Researcher: An arginine in a loop of our target, cytosine deaminase from Alistipes, meets both chains of this antibody Fv.

The target is: MSVSSPMNSSAQPCRRIASNRLWTPRGIVRDPLVEVAEGGRILSVRSCGEPDRLPATEFYAGLLVPGFPSDCRAVFERLRAASASLSEQLPGLVRSDGVLVVISGLDYDTLRLTAQSRIRRL

The starting design is: VH: QVQLVQSGAEVKKPGSSVKVSCKASGGSLINHYLSWVRQAPGQGLEYLGWIIISSGETKYNEKFKGRVTITADKSTSTAYMELSSLRSEDTAVYYCARLPDLKYDDEDDVAYWGQGTMVTVSS VL: DVVMTQSPLSLPVTLGQPASISCRSSQSLDAYGFVGAFYWFQQRPGQSPRRLIYKVSNRDSGVPDRFSGSGSGTDFTLKISRVEAEDVGVYYCMQTLEFPDTFGQGTKLEIK

Computed backbone of the complex, before any changes:
């Protein structure tokens, strides 16, 4: 019913990823568990407090951001140098051809970057 | 079994207020966005806002800012939508609904709609 | 707000013939790296709406396989391969990528 037959290759999940937070245009998800298609596109989202009990699940500490610009290091360095608030900046930065990243070393209440913040492309 | 049951039809005068109730049956509904949507006669669907019954958190469509208030009574699992300063254009069927949402759309759970509450605004 | 524009708004169809409904969004619904923030609802006469198609192309439980959804970006289509009498009603597209949720104007399907 929900997924009765194999979807086309661009829509099929290839990774299941858990993290501390997920940015969405409608708000932050705590303890996200996401199914991700090739290219880092999010197919499903839910909260899961016990991701360690699920097989084949990767965990990355931090804030997941789908659709981040592919030149993510350069973009991130500019944001970090400006001590930017990701909640203010991400709506104007993310895009459909972007990549999935995880950003660590930030305060989850303010989403403000510090000198200790890091980015990793997933 | 998940159900959304709304209060009965209302007839109101311009300038007054209306408060529509929506009782949620099923534990999963109180922790998800419960949306309010209206439909004027012969017209399409228009989104008003949402509430999470368990926390009382709300968000409103800016179009209705200052006129719509959404509240909840956690102990009865009931949400309320109040629309003030009523005009004839507010004549509509008001629905509460569990709609798909990007943050929580991780399952094939169906959308659930209440039966609707007709609100008629006339002098 | 994201504007959803349906075409046609009125769709008289002969029983057993195909029908097609188009929905266009004012911005790409593939934004922010998400896929499938697009839905079709069916509202039969006198009833509340029900979800028909979720995440662009997936039929909801109990929806006949004569219904199919497709599309991406800004352009989406609902097709009914052979219209039956029970298909009479109004069909709405909806996006949930950006708050507030927005719906198309509706397409009223009637039997000729």
């Amino acid at each position: 019913m929900s997924v009765s037959s194999p979807m086309n290759s661009s829509a099929q999940p290839c990774r299941r990823i858990a993290s501390n937070r997920l940015w969405t245009p409608r708000g932050i998800v705590r303890d996200p568990l996401v199914e991700v298609a090739e290219g880092g596109r999010i197919l499903s989202v839910r909260s899961c407090g016990e991701p360690d009990r699920l097989p084949a699940t990767e965990f990355y500490a931090g804030l997941l951001v789908p659709g981040f610009p592919s030149d993510c290091r350069a973009v991130f360095e500019r944001l970090r140098a400006a001590s930017a608030s990701l909640s203010e900046q991400l709506p104007g930065l993310v895009r459909s051809d972007g990549v999935l990243v995880v950003i660590s070393g930030l305060d989850y209440d303010t989403l403000r970057l510090t000198a200790q913040s890091r980015i990793r492309r997933l | 079994q998940v159900q959304l049951v709304q209060s009965g039809a209302e007839v109101k005068k311009p300038g007054s207020s209306v408060k529509v109730s929506c009782k949620a049956s099923g534990g999963s509904l109180i922790n998800h966005y419960l949306s309010w949507v209206r439909q004027a006669p012969g017209q399409g669907l228009e989104y008003l806002g949402w509430i999470i019954i368990s926390s009382g958190e709300t968000k409103y469509n800016e179009k209705f800012k200052g006129r719509v208030t959404i509240t909840a009574d956690k102990s009865t699992s009931t949400a309320y939508m109040e629309l003030s300063s009523l005009r004839s254009e507010d004549t509509a069927v008001y629905y509460c609904a569990r709609l798909p949402d990007l943050k929580y759309d991780d399952e094939d759970d169906v959308a659930y709609w209440g039966q609707g509450t007709m609100v008629t605004v006339s002098s | 707000d994201v504007v959803m524009t349906q075409s046609p708004l009125s769709l008289p169809v002969t029983l057993g013939q195909p029908a097609s409904i188009s929905c266009r969004s004012s911005q790409s619904l593939d934004a922010y790296g998400f896929v499938g923030a697009f839905y079709w609802f069916q509202q039969r006469p006198g009833q509340s709406p029900r979800r028909l198609i979720y995440k662009v192309s997936n039929r909801d439980s109990g929806v006949p396989d004569r219904f199919s959804g497709s599309g991406s970006g800004t352009d989406f289509t609902l097709k009914i391969s052979r219209v039956e009498a029970e298909d009479v009603g109004v069909y709405y597209c909806m996006q949930t990528l950006e708050f507030p949720d927005t719906f198309g104007q509706g397409t009223k399907l009637e039997i000729k």

Modeller: That is target Arg26, which forms salt bridges with heavy Asp101 and light Asp101, numbering sequentially along each chain. However plausible, all structures and binding effects here are computed, not measured.

Researcher: Would heavy Tyr33Pro disrupt binding to the target?

Modeller: No, it greatly enhances predicted binding and becomes the running best. The CDR-H1 tyrosine only grazes target Arg26, and proline makes no steady contact. Light Thr96 also loses a hydrogen bond to that arginine, so the contacts don't explain the gain.

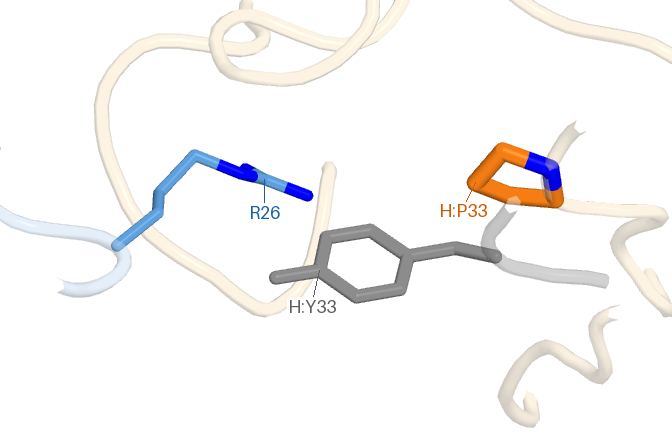
Heavy Tyr33Pro with target Arg26, showing the old side chain gray, the new one orange and the target blue. Dashes in these pictures mark polar contacts in a single prediction; the text goes by what most predictions agree on, which may be fewer bonds.

Researcher: How should light Tyr32Ile rank against the running best?

Modeller: Far below it in predicted binding. This CDR-L1 tyrosine rests against target Trp23, Pro25, Pro91 and Val94, and the mutant cannot be placed reliably. A broad ring probably covers this nonpolar patch better than a short, branched chain.

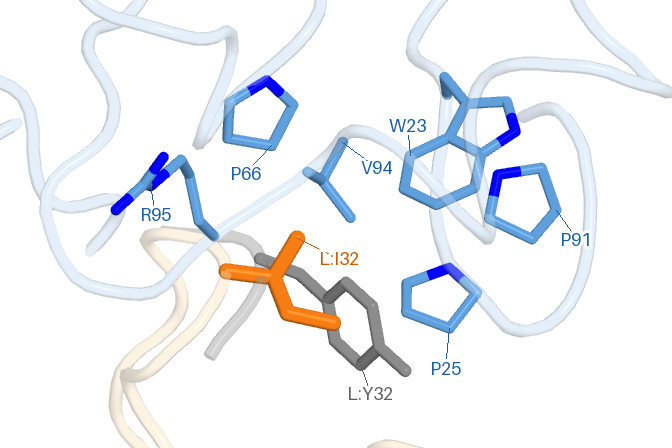
Light Tyr32Ile with target Trp23, Pro25, Pro91 and Val94.

Researcher: Would heavy Asp105Thr with light Phe99Asp count as affinity-maturing?

Modeller: No, predicted affinity stays about flat, and neither is kept. In CDR-H3, threonine turns a glancing contact into a hydrogen bond with the target's Val45 backbone. In CDR-L3, aspartate retains phenylalanine's contact with target Arg26 and adds a salt bridge. Heavy Lys103 loses contact with that arginine, perhaps offsetting these gains.

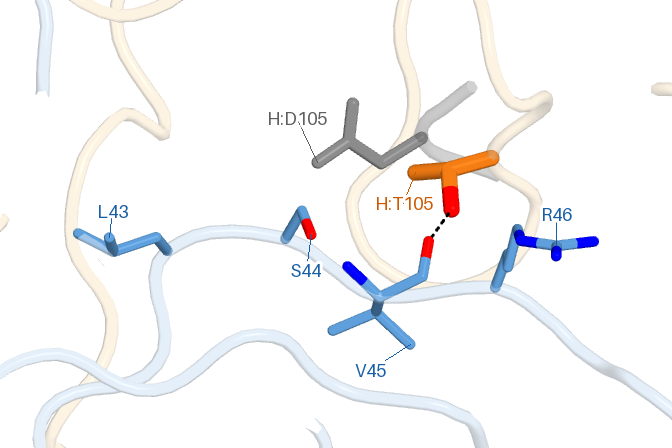
Heavy Asp105Thr with target Leu43 through Arg46.

Researcher: Does light Ser57Arg make this a weaker binder?

Modeller: No, modelled binding is essentially unchanged, and serine stays. Neither side chain at this CDR-L2 position touches the target consistently, which probably explains the indifference.

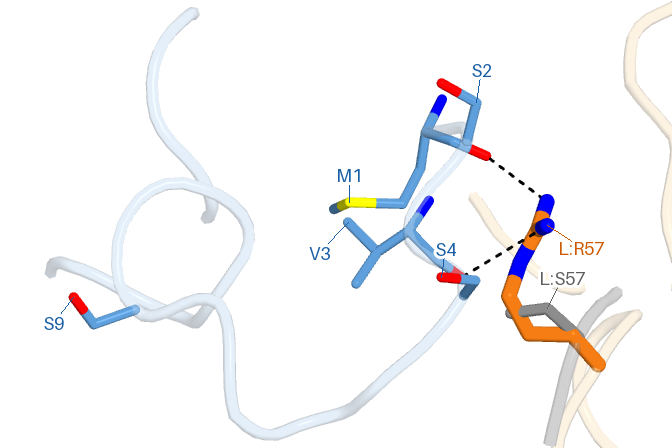
Light Ser57Arg with target Met1 through Ser4, and Ser9.

Researcher: Consider heavy Asp101Glu with light Asp101Arg. Do they raise, lower or preserve binding?

Modeller: They sharply lower predicted binding, so both aspartates stay. These CDR-H3 and CDR-L3 residues pair with target Arg26, and the mutant has no trustworthy pose. Arginine facing arginine could repel, while glutamate's extra length could misplace its charge, but their effects aren't separated.

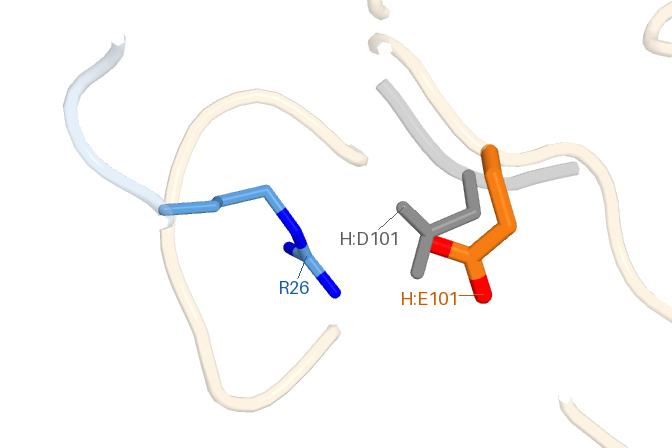
Heavy Asp101Glu laid onto the earlier design's pose, with target Arg26.

Researcher: Would light Tyr32Met with light Phe99Glu disrupt binding?

Modeller: Yes, severe disruption is predicted, and both are dropped. Methionine still touches target Pro25 and Val94 but gives up Trp23 and Pro91. Glutamate remains against target Arg26 and adds a salt bridge. Given the isoleucine result, losing the tyrosine is the likelier cause.

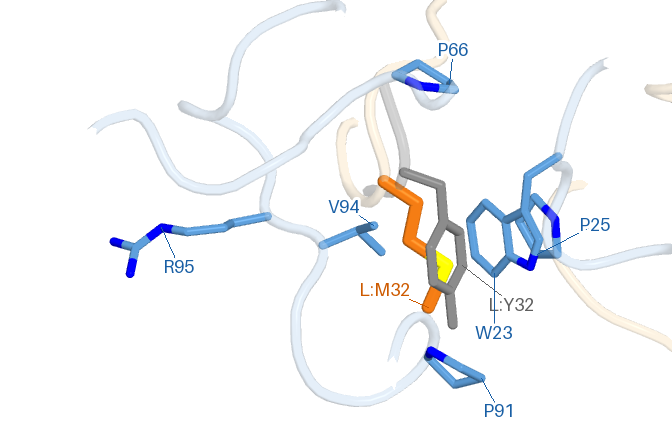
Light Tyr32Met with target Trp23, Pro25, Pro91 and Val94.

Researcher: Where should heavy Tyr104Glu rank against the running best?

Modeller: Above it in predicted binding, so it is carried forward. The CDR-H3 tyrosine has no lasting contact. Glutamate lies against target Arg46 and forms a salt bridge with it, while its backbone hydrogen-bonds to that of target Val45. The charge pairing plausibly draws the loop onto this strand.

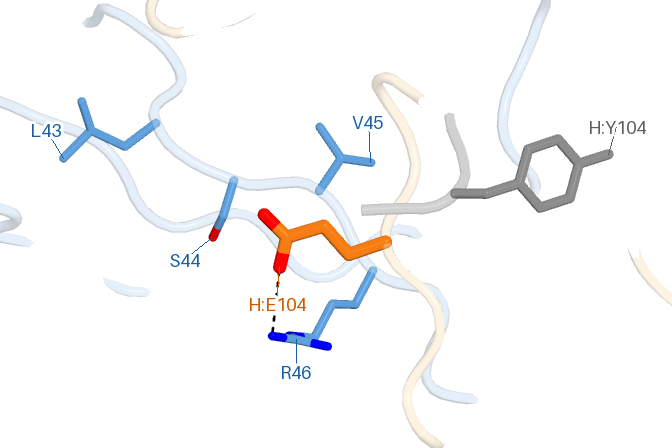
Heavy Tyr104Glu with target Leu43 through Arg46.

Researcher: Would light Ala37Phe with light Thr96Ile mature affinity?

Modeller: Yes, predicted affinity improves, and both join the running best. In CDR-L1, phenylalanine reaches target Leu43, a nonpolar contact that alanine lacks. In CDR-L3, isoleucine keeps the backbone hydrogen bond to target Arg26 but loses the side-chain one, which threonine has by now regained. Heavy Leu102 trades target Pro25 for Val45, and heavy Asp101 loses its salt bridge. This mutant alone cannot apportion the credit.

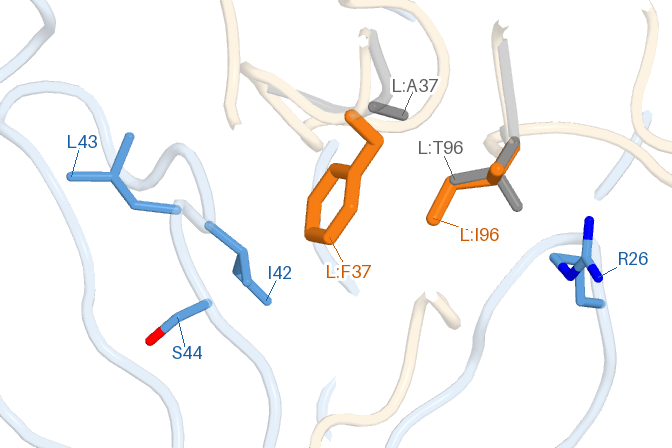
Light Thr96Ile and Ala37Phe with target Arg26, Ile42, Leu43 and Ser44.

Researcher: Does light Phe37Thr make it a weaker binder?

Modeller: Yes, it is predicted to be weaker, so phenylalanine stays. The small, polar threonine loses touch with target Leu43, and heavy Leu102 and light Phe99 also shed contacts, although salt bridges form elsewhere. This suggests the ring contributes to the preceding gain.

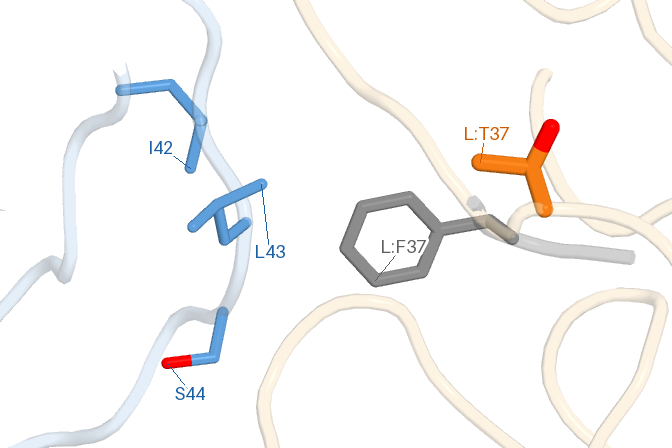
Light Phe37Thr with target Ile42, Leu43 and Ser44.

Researcher: Consider light Tyr32Phe with light Asp101Tyr. Is binding raised, lowered or preserved?

Modeller: Greatly lowered in the prediction, and neither is kept. The running best has tyrosine on target Trp23, Pro25 and Val94, and aspartate paired with target Arg26, whereas the mutant's placement is uncertain. Phenylalanine preserves the ring, making the lost charge a reasonable suspect, but the missing hydroxyl may matter too.

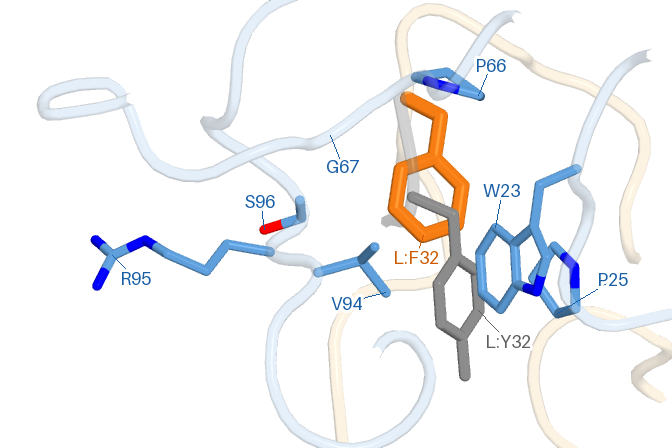
Light Tyr32Phe with target Trp23, Pro25 and Val94.

Researcher: Would heavy Lys103Tyr disrupt binding?

Modeller: Yes, modelled binding suffers badly, and lysine stays in CDR-H3. Tyrosine keeps the contacts with target Val29 and Arg46 and even hydrogen-bonds to target Ser47. Heavy Leu102 comes away from target Val45, but the contacts don't readily explain so large a loss.

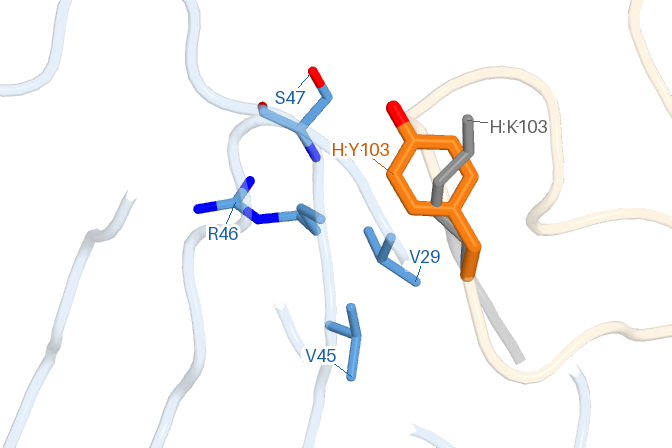
Heavy Lys103Tyr with target Val29, Val45, Arg46 and Ser47.

Researcher: How should light Lys55Met rank against the running best?

Modeller: Far below it in computed binding, so it is dropped. The CDR-L2 lysine hydrogen-bonds to the target's Leu43 backbone, whereas methionine, lacking a side-chain donor, only rests against that residue. Light Phe34 also loses target Leu22 and Pro25. These losses seem to outweigh new polar contacts, including one from light Asn58 to the same backbone.

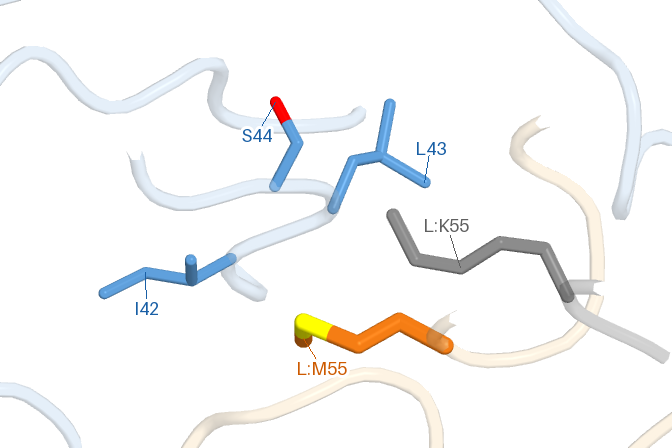
Light Lys55Met with target Ile42, Leu43 and Ser44.

Researcher: Would light Leu97Phe be an affinity-maturing replacement?

Modeller: No, it strongly erodes predicted affinity, and leucine stays. This CDR-L3 leucine sits against target Pro25, while phenylalanine only skims Pro25 and Arg26, and light Phe99 loses that arginine. The larger, stiffer side chain may fit poorly and unsettle the loop.

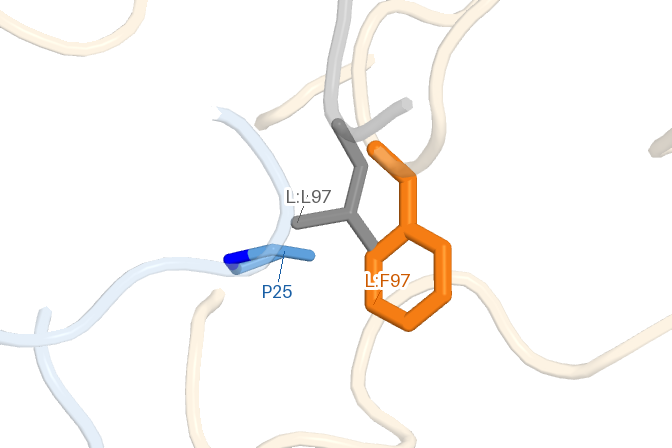
Light Leu97Phe with target Pro25.

Researcher: Does heavy Asp101Asn weaken the binder?

Modeller: No, expected binding is about the same, and aspartate is retained. By now it hardly reaches target Arg26, and asparagine makes no stable contact, so this charge appears dispensable here.

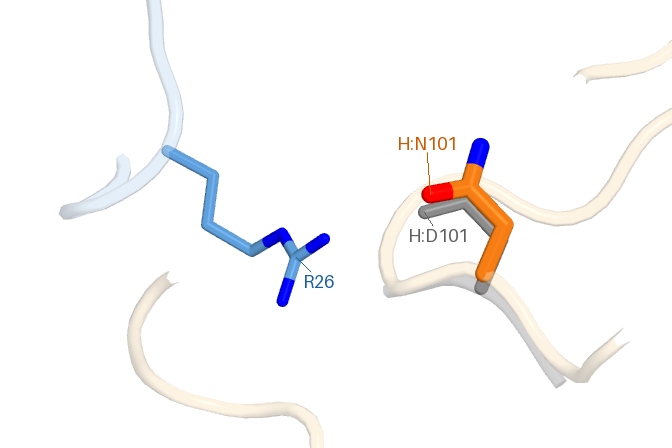
Heavy Asp101Asn with target Arg26.

Researcher: Which design is best overall?

Modeller: The one carrying heavy Tyr33Pro and Tyr104Glu with light Ala37Phe and Thr96Ile. Its predicted binding is far better than the starting design's, and its interface is modelled confidently.

Its sequence is: VH: QVQLVQSGAEVKKPGSSVKVSCKASGGSLINHPLSWVRQAPGQGLEYLGWIIISSGETKYNEKFKGRVTITADKSTSTAYMELSSLRSEDTAVYYCARLPDLKEDDEDDVAYWGQGTMVTVSS VL: DVVMTQSPLSLPVTLGQPASISCRSSQSLDAYGFVGFFYWFQQRPGQSPRRLIYKVSNRDSGVPDRFSGSGSGTDFTLKISRVEAEDVGVYYCMQILEFPDTFGQGTKLEIK

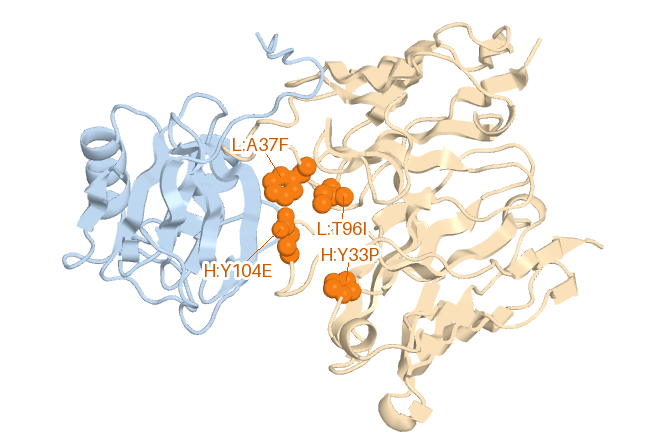
The final complex, with the target pale blue, the binder pale orange and side chains differing from the start as orange spheres.

Researcher: What does this target want from a binder?

Modeller: The predictions favor tyrosine at light 32 over target Trp23, Pro25 and Val94, and leucine at light 97 beside that proline. Along the target's strand, they favor phenylalanine at light 37 against Leu43, lysine at light 55 bonding to that leucine's backbone, and lysine at heavy 103 with glutamate at heavy 104 beside Arg46. Light Gly33 and Val35 pair with the target's Ile42 backbone, and light Phe34 makes broad nonpolar contact, though none of these is varied. Proline is preferred at heavy 33 for reasons the contacts leave open.

Target Arg26 appears to want aspartate at light 101, although only paired replacements support that, while heavy 101 can be neutral in the final design. The predictions argue against removing the rings at light 32 and 37, adding rings at light 97 or heavy 103, and giving up the donor at light 55. Extra salt bridges elsewhere do not reliably make up for lost packing.